# Nanobody mutations against a Flavobacterium response regulator receiver domain

The target is a response regulator receiver domain-containing protein from an unclassified Flavobacterium.

Target sequence: MKSFNNNYSFLIADHHAVVRLGIAEMMKESLRSITIYESDTIVDTFKILKETRIDFMILGVNFPETDGVISVVNIKKIQPGIKILIFSDYNKDIYEKRYLNAGASLYINKISGEKEIKLMLKNIIVAGQN

Starting nanobody, numbered sequentially along the chain: QVQLQESGGGLVQPGGSLRLSCAASGSTSGISNNGWYRQAPGKQRELVAAILGAGFTAYADSVKGRFTISRDNAKNTVYLQMNSLKPEDTAVYYCTADSRFSKDEYWGQGTQVTVSS

Predicted complex (target, then binder):
């Protein structure tokens, strides 16, 4: 295990502060050498992406007056290399394919348990290392 | 369609404890996450404790180790156990609930906690 493996940057973009606090704490417990950015609006999300290189993103779909699939397309236009994990309450069987086709890397239901979420956080880093 | 009502606030001396309750009523089947915020006079609201759908809890650094959030799903009630209270914990405390069926976040009306000699 390396104490300075890669300093990955994560962006947690979700309208709900409760979700952002929980995900950030899970990241701190399960990941190393990371920098965590947060946003609570899609506008601030785009501002961060235009100013800061983000390796991995946790994207909620509950932003007011936004289309989550369109948001993924726009995010990938700003940073084509970004890896996006969709964190959603919506039925996976209906929505996952739409998000993956738009450029998202993974789709996770918000009701997933702590262990499953932590595993997915580790897996997106491993996949991003090739 | 969700109503939240806080109770359990009051006046307490430094070092004391209080337990806040947040009873949910109405269309509660859609609640996924709960939180506790506080707002001191002249300050912005801050999230101090969160409990996510599967039971994972997280806290602001300022209350970690002193406050505990818990949930009793059978009673539709969320709790905040506050120990080792300090004068800087004085605030109005609000509970919240997130709905998975809408983009709304529900808020209680608040309960006052005052930590003073």
């Amino acid at each position: 295990m390396k104490s300075f493996n890669n300093n990955y940057s994560f962006l947690i973009a979700d309208h709900h502060a409760v979700v952002r606090l929980g995900i950030a704490e899970m990241m701190k417990e399960s990941l190393r050498s990371i920098t965590i950015y947060e946003s609570d609006t899609i506008v601030d999300t785009f501002k961060i992406l235009k100013e800061t290189r983000i390796d991995f993103m946790i994207l909620g779909v509950n932003f007011p007056e936004t289309d989550g699939v369109i948001s993924v397309v726009n995010i990938k236009k700003i940073q084509p290399g970004i890896k996006i994990l969709i964190f959603s309450d919506y039925n996976k069987d209906i929505y996952e394919k739409r998000y993956l086709n738009a450029g998202a890397s993974l789709y996770i239901n918000k009701i997933s348990g702590e262990k499953e979420i932590k595993l997915m956080l580790k897996n997106i880093i491993v996949a991003g290392q090739n | 369609q969700v109503q939240l009502q806080e109770s359990g606030g009051g006046l307490v001396q430094p070092g004391g404890s209080l337990r806040l309750s947040c009873a949910a009523s109405g269309s509660t089947s859609g609640i996924s996450n709960n939180g506790w915020y506080r707002q001191a006079p002249g300050k912005q609201r801050e999230l101090v404790a969160a409990i996510l759908g599967a039971g994972f809890t997280a806290y602001a650094d300022s209350v970690k180790g002193r406050f505990t959030i818990s949930r009793d799903n059978a009673k539709n009630t969320v709790y905040l156990q506050m120990n080792s209270l300090k004068p800087e914990d004085t605030a109005v405390y609000y509970c919240t609930a997130d709905s998975r069926f809408s983009k709304d976040e529900y808020w209680g009306q608040g309960t006052q906690v005052t930590v003073s000699s």

All structures and binding outcomes here are computed predictions, with no experiment behind them.

## Round 1: R100Y

Arg100, in the binder's CDR3 loop, only brushes the target's Asp89 and Ile111. The R100Y variant is predicted to underperform the starting design, which remains the running best.

Tyr100 lies against the target's Val19, Asp89 and Lys110, and its backbone hydrogen-bonds to Asn62. The added contact brings no benefit, perhaps because a positive charge near the acidic Asp89 is worth more.

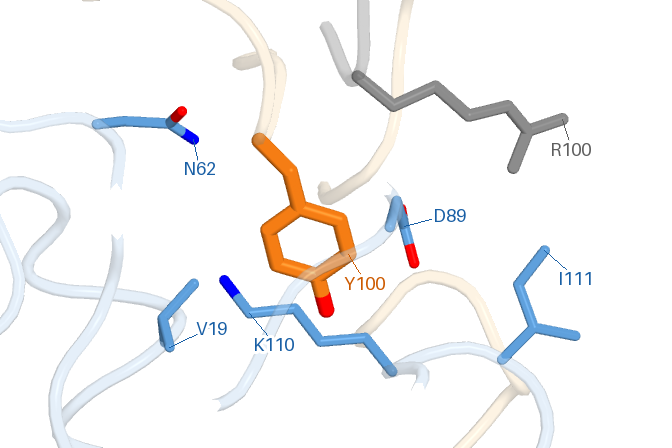
R100Y, with the old side chain in gray, the new one in orange and the target's Val19, Asn62, Asp89, Lys110 and Ile111 in blue. Here and below, any dashes link polar atoms that lie close in one sampled model; the description keeps to bonds found in a majority of the models.

## Round 2: L52E

Leu52, in CDR2, rests on the target's helical residues Val18 and Gly22. With L52E, the predicted association with the target deteriorates sharply.

The variant cannot be placed reliably on the target. Burying a carboxylate against this nonpolar patch would strip away its water and offer nothing in return, which probably explains the loss.

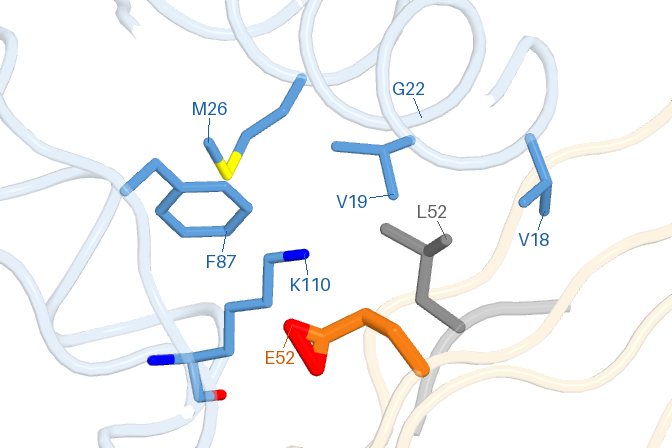
L52E near the target's Val18, Val19, Gly22, Met26 and Phe87.

## Round 3: S99G

Ser99, in CDR3, has no lasting contact with the target. Grafting S99G onto the running best improves its predicted grip, and the mutation is carried forward.

Gly99 merely grazes the target's His16, but its neighbors shift. The binder's Phe101 gains contact with the target's Asp89 and backbone hydrogen bonds to Asp89 and Tyr90, while the binder's Lys103 loses its contact with Asn62 and its hydrogen bond to Phe63. Glycine allows backbone angles that other residues resist, so it may let the loop settle more favorably.

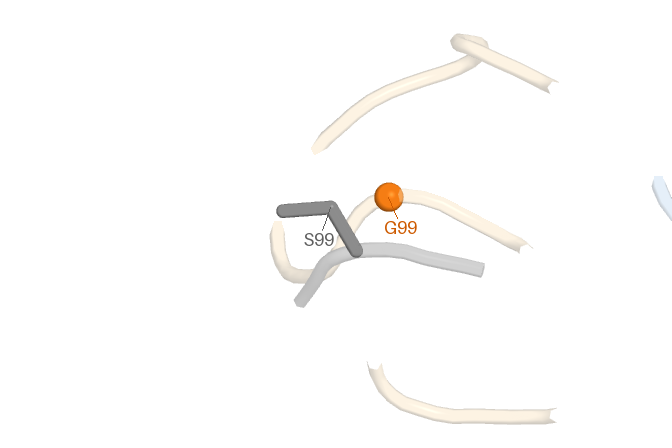
S99G, with no target residue near enough to be drawn.

## Round 4: F101G

The binder's Phe101 leans on the target's Asp89 and Tyr90 and hydrogen-bonds to both through its backbone. From what the model says, F101G likely diminishes binding.

Gly101 keeps only the backbone bond to Asp89. The aromatic ring apparently supplies useful packing and may also steady the loop against Tyr90.

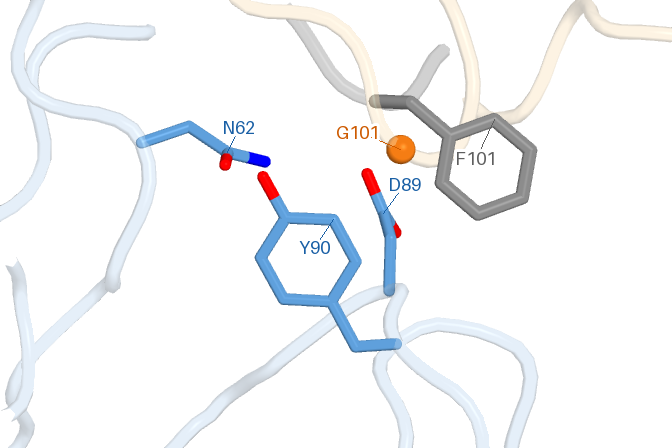
F101G beside the target's Asn62, Asp89 and Tyr90.

## Round 5: G35Y/D98G/R100S

In CDR1, Gly35 lightly touches the target's Val18. In CDR3, Asp98 contacts and hydrogen-bonds to the target's His16, and Arg100 lies against Asp89. Predicted engagement of the target by the G35Y/D98G/R100S variant wanes drastically.

No trustworthy binding arrangement emerges. Tyrosine may crowd Val18, while the other mutations remove a hydrogen-bonding side chain and a positive charge, but their effects cannot be separated.

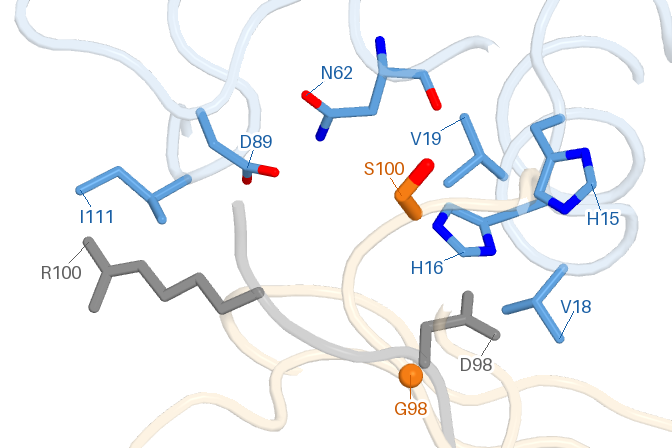
R100S and D98G, with the variant laid onto the earlier design's pose, near the target's His16, Val18, Asn62 and Asp89.

## Round 6: N34M

Asn34, in CDR1, makes only glancing contact with the target's Val18. The predicted effect of N34M on binding, judged against the running best, is a reduction.

Met34 touches Val18 just as lightly, so the contacts do not explain the result.

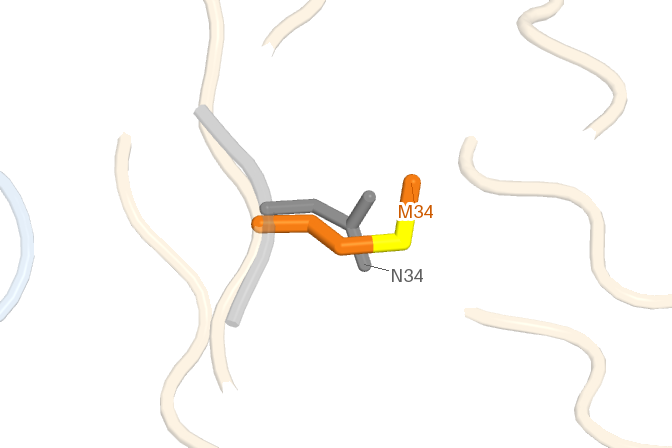
N34M, with no target residue close enough to appear.

## Round 7: L52F/D98L/S102A

The binder's Leu52 covers the target's Val18 and Gly22. Its Asp98 side chain and Ser102 backbone both hydrogen-bond to the target's His16. The set L52F/D98L/S102A is predicted to fall far short of the running best.

Phe52 reaches the target's Val19, Gly22, Met26 and Phe87. Ala102 keeps the backbone bond to His16, whereas Leu98 touches that histidine without hydrogen-bonding. The binder also loses the bond from Phe101 to the target's Tyr90 and the contact of Lys103 with His15. Extra bulk at 52 or lost polarity at 98 could be responsible, but neither is isolated.

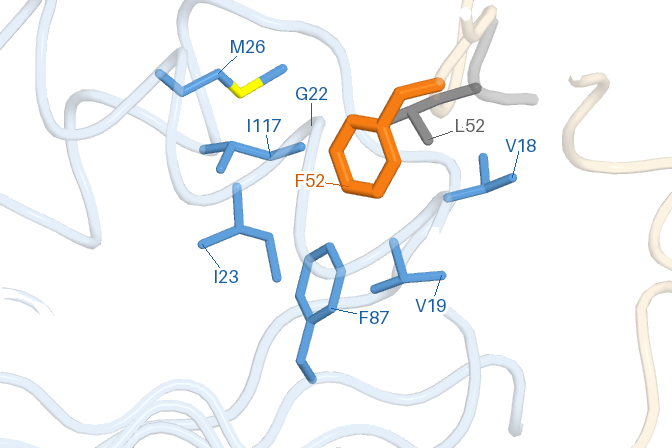
L52F among the target's Val18, Val19, Gly22, Met26 and Phe87.

## Round 8: N34L

The binder's Asn34 sits at the fringe of the interface, just reaching the target's Val18. With N34L, the modelled association seems to deteriorate.

Leu34 adds no contact. Since methionine fares similarly, asparagine may help shape CDR1 in a way these hydrophobic residues cannot, although the contacts do not show this.

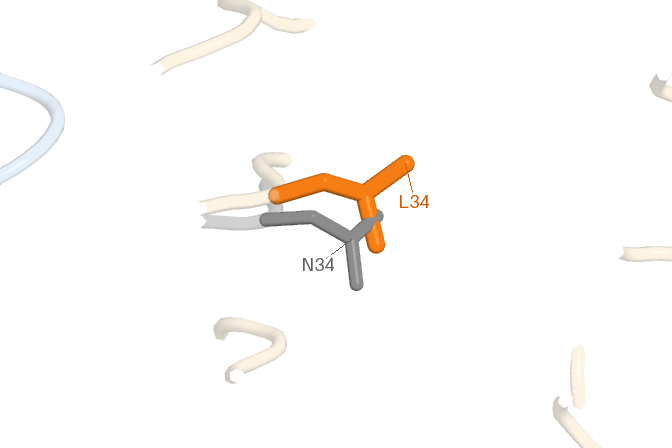
N34L, with no target residue within drawing range.

## Round 9: K103L

Lys103, in CDR3, lies along the target's loop residues His15 and Pro64. Grafting K103L onto the running best leaves its predicted grip about the same, and lysine stays.

Leu103 keeps both contacts and also reaches the target's Asn62 and Phe63. The positive charge therefore seems dispensable here, and broader contact alone earns nothing.

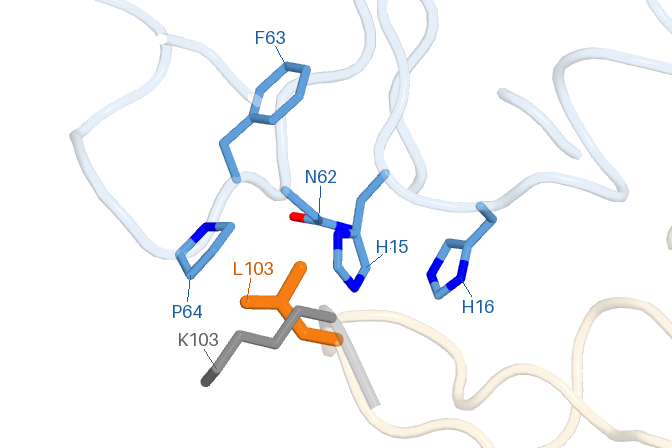
K103L beside the target's His15, Asn62, Phe63 and Pro64.

## Round 10: A50F

Ala50, in CDR2, sets its methyl group against the target's Val18. According to the model, A50F likely diminishes binding severely.

The complex no longer has a dependable predicted arrangement. Where a methyl group already reaches the target, a phenyl ring probably forces the surfaces apart.

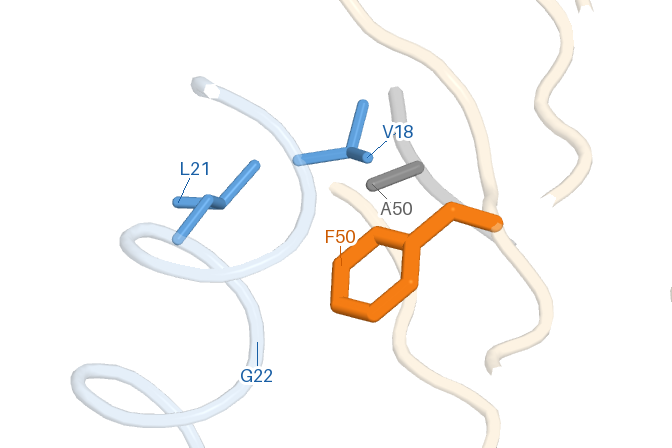
A50F near the target's Val18, Leu21 and Gly22.

## Round 11: R100Y

In the loop that now contains Gly99, the binder's Arg100 rests against the target's Asp89. Engagement of the target by the R100Y variant is predicted to wane.

Tyr100 contacts the target's Ile111 instead. The binder's Phe101 loses its bond to Tyr90, and its Lys103 leaves His15. Tyrosine thus falls short in both loop contexts, consistent with a preference for a flexible, positive side chain near Asp89.

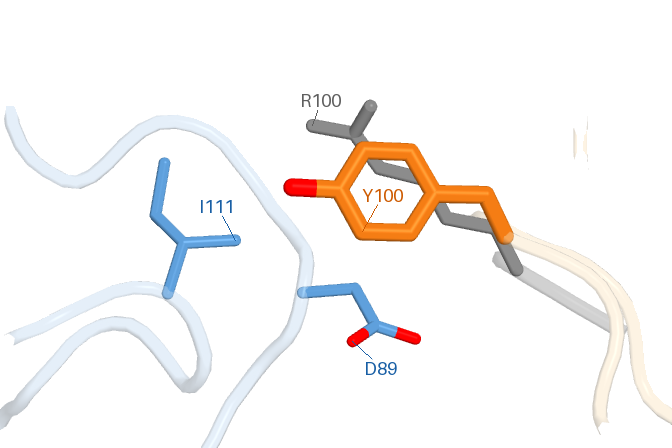
R100Y beside the target's Asp89 and Ile111.

## Round 12: N33W

Asn33, in CDR1, sits against the target's Val18. The computed effect of N33W on binding, judged against the running best, is a large reduction.

Trp33 spreads over the target's Val18, Val19 and Phe87 and hydrogen-bonds to the Lys110 backbone, and the binder's Glu105 reaches His16. However, the binder's Leu52 loses Val18, and its Phe101 and Ser102 lose their backbone bonds to Tyr90 and His16. The large indole seems to win its contacts by displacing the other loops.

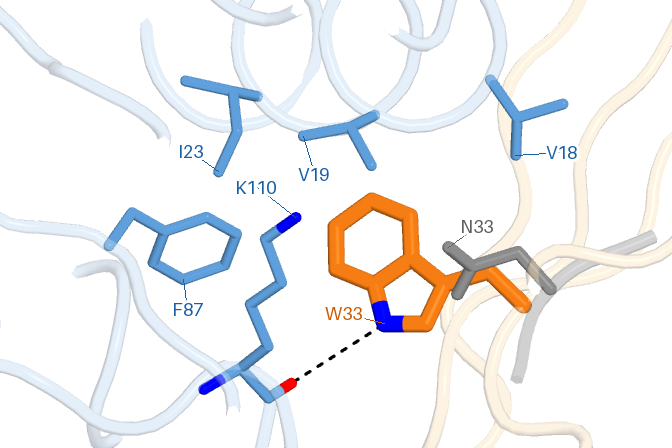
N33W among the target's Val18, Val19, Phe87 and Lys110.

## Round 13: L52V/F56L/R100K

In CDR2, Leu52 contacts the target's Val18 and Gly22, while Phe56 spans Gly22, Glu25, Met26, Glu29 and Glu114. In CDR3, Arg100 meets the target's Asp89. The set L52V/F56L/R100K is predicted to outperform the running best and takes its place.

Val52 nestles against the target's Val18, Val19 and Phe87, and Leu56 keeps Gly22, Met26 and Glu114. Lys100 stays on Asp89 and adds a backbone hydrogen bond to Asn62. The binder's Ser32 now hydrogen-bonds to Asp89, and its Ala54 touches Ile111 and forms a backbone-to-backbone bond with Lys110, although Phe101 gives up its bonds to Asp89 and Tyr90. Smaller hydrophobic side chains may let CDR2 sit closer, but the credit belongs to the whole set.

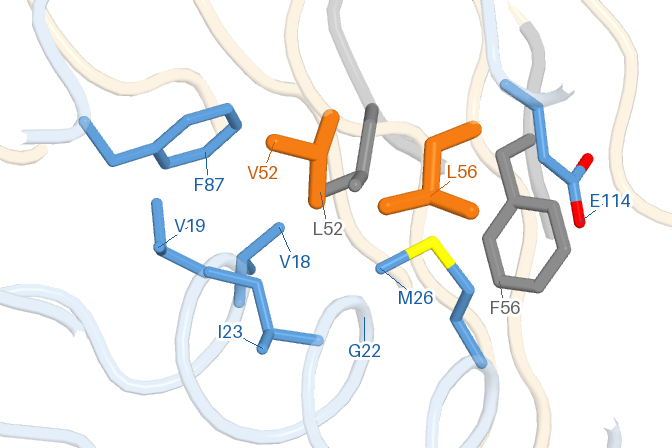
F56L and L52V with the target's Val18, Val19, Gly22, Met26, Phe87 and Glu114.

## Round 14: S32Y/Y59K/F101H

Ser32, in CDR1, hydrogen-bonds to the target's Asp89. Tyr59, in CDR2, skims the target's Leu21 and Glu25, and Phe101, in CDR3, rests on Asp89 and Tyr90. With S32Y/Y59K/F101H, the predicted association deteriorates markedly.

Tyr32 trades the bond to Asp89 for one to the target's Ile111 backbone and lies against Asp89, Lys110 and Ile111. Lys59 remains peripheral, while His101 keeps the old packing and adds hydrogen bonds to Asp89. The binder's Ala54 loses its bond to Lys110, and its Lys103 leaves His15. Tyr32 may wedge CDR2 away from the target, though no single mutation can be blamed.

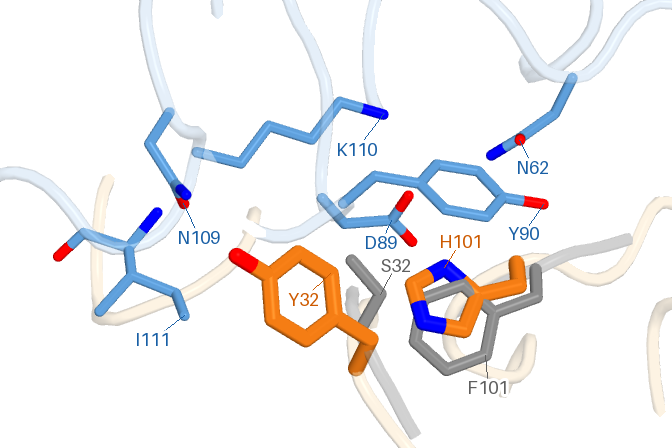
F101H and S32Y near the target's Asp89, Tyr90, Lys110 and Ile111.

## Round 15: L56I

The binder's Leu56 touches the target's Gly22, Met26 and Glu114. Grafting L56I onto the running best leaves its modelled grip essentially unchanged, so leucine is retained.

Ile56 has the same partners. The binder's Glu105 gains a hydrogen bond to the target's His16, while its Ala58 loses contact with Gly22. This site seems to accept either branching pattern in a hydrophobic side chain of this size.

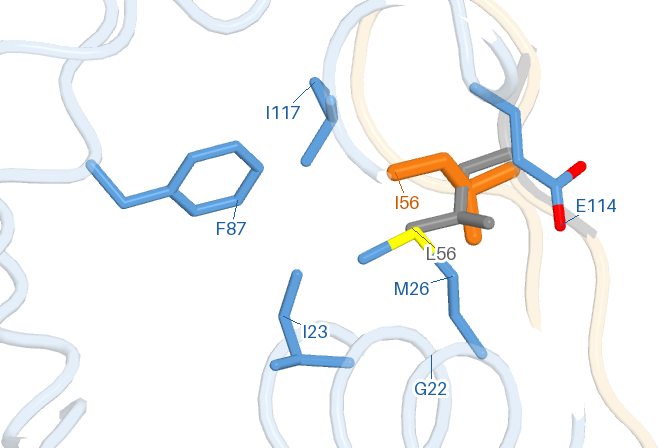
L56I beside the target's Gly22, Met26 and Glu114.

## Round 16: S102T

Ser102, in CDR3, hydrogen-bonds through its backbone to the target's His16. From what the model says, S102T likely has little effect on binding, and serine stays.

Thr102 only brushes the target's His16 and Asn62. The backbone bond disappears without evident cost, suggesting that it contributes little in this design.

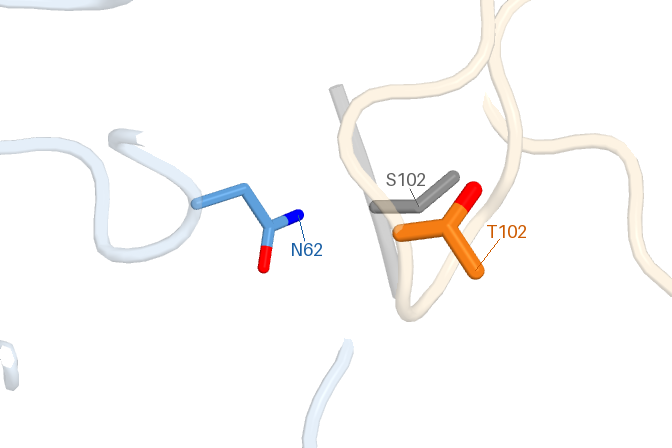
S102T near the target's Asn62.

## Round 17: G53L

Gly53, in CDR2, is just within reach of the target's Lys110. Predicted engagement of the target by the G53L variant wanes steeply.

Leu53 presses against Lys110, but the binder's Val52 loses the target's Val19 and Phe87, and its Ser32 loses the bond to Asp89. Glycine probably permits a close approach, or a backbone turn, that leucine obstructs.

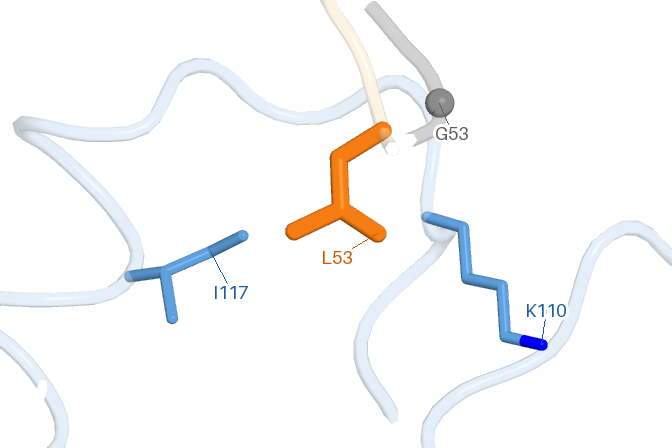
G53L beside the target's Lys110 and Ile117.

## Round 18: K103P

The binder's Lys103 contacts the target's His15 and Pro64. The predicted effect of K103P on binding, judged against the running best, is an improvement, and the mutation is kept.

Pro103 preserves both contacts and adds a backbone hydrogen bond to His15. The binder's Phe101 regains its bond to the target's Tyr90, and its Glu105 contacts and hydrogen-bonds to His16, while Ala58 loses Gly22. Since leucine was neutral here, the benefit probably comes from proline's ring holding the loop in a suitable shape, rather than from removing the charge.

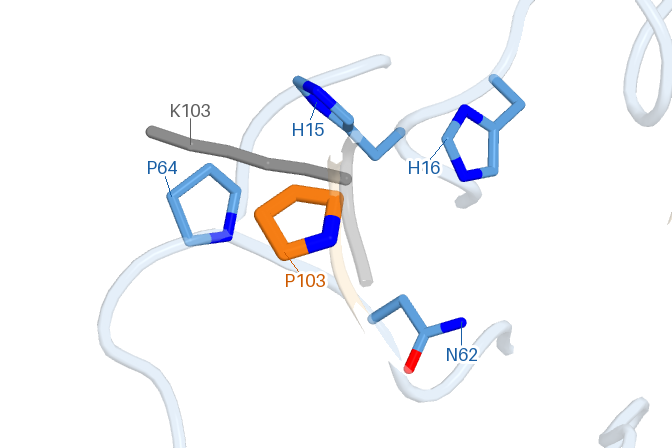
K103P with the target's His15, His16, Asn62 and Pro64.

## What this target wants from a binder

The overall best design carries L52V/F56L/S99G/R100K/K103P. It is predicted to bind far better than the starting nanobody, and its interface is modelled with confidence.

Final sequence: QVQLQESGGGLVQPGGSLRLSCAASGSTSGISNNGWYRQAPGKQRELVAAIVGAGLTAYADSVKGRFTISRDNAKNTVYLQMNSLKPEDTAVYYCTADGKFSPDEYWGQGTQVTVSS

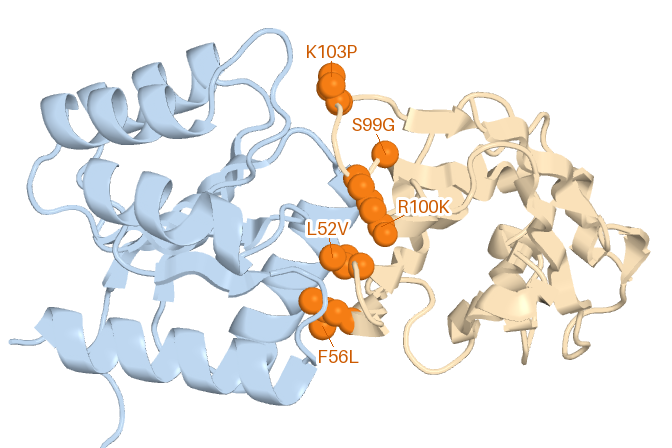
The whole final complex, with the target in pale blue, the binder in pale orange and the side chains that differ from the start as orange spheres.

The predictions favor compact side chains over the target's helical surface from Ala17 to Met26. The binder's Asn33, Leu47, Ala50 and Val52 surround the target's Val18, with Val52 also reaching Phe87, and leucine or isoleucine at binder position 56 covers Gly22 and Met26. Glycine at 53 appears to keep CDR2 close, where Ala54 bonds to the target's Lys110 backbone. At the edge, the binder's framework Lys64 forms a salt bridge with the target's Glu25, although the binder's Asp61 brings a like charge near that glutamate.

Against the target's loops, the predictions favor polar partners and a well-shaped CDR3. The binder's Ser32 and a positive residue at 100 meet the target's Asp89, the ring of Phe101 lies against Tyr90, and the acidic Asp98 and Glu105 contact His16. Glycine at 99 and proline at 103 each help, apparently through backbone shape, while 102 accepts serine or threonine.

The predictions disfavor bulky residues at binder positions 33, 50 and 53, a negative charge at 52, methionine or leucine at 34, tyrosine at 100 and glycine at 101. A larger side chain that makes new contacts of its own often costs the binder others nearby, so each mutation is best judged by what happens across the whole interface.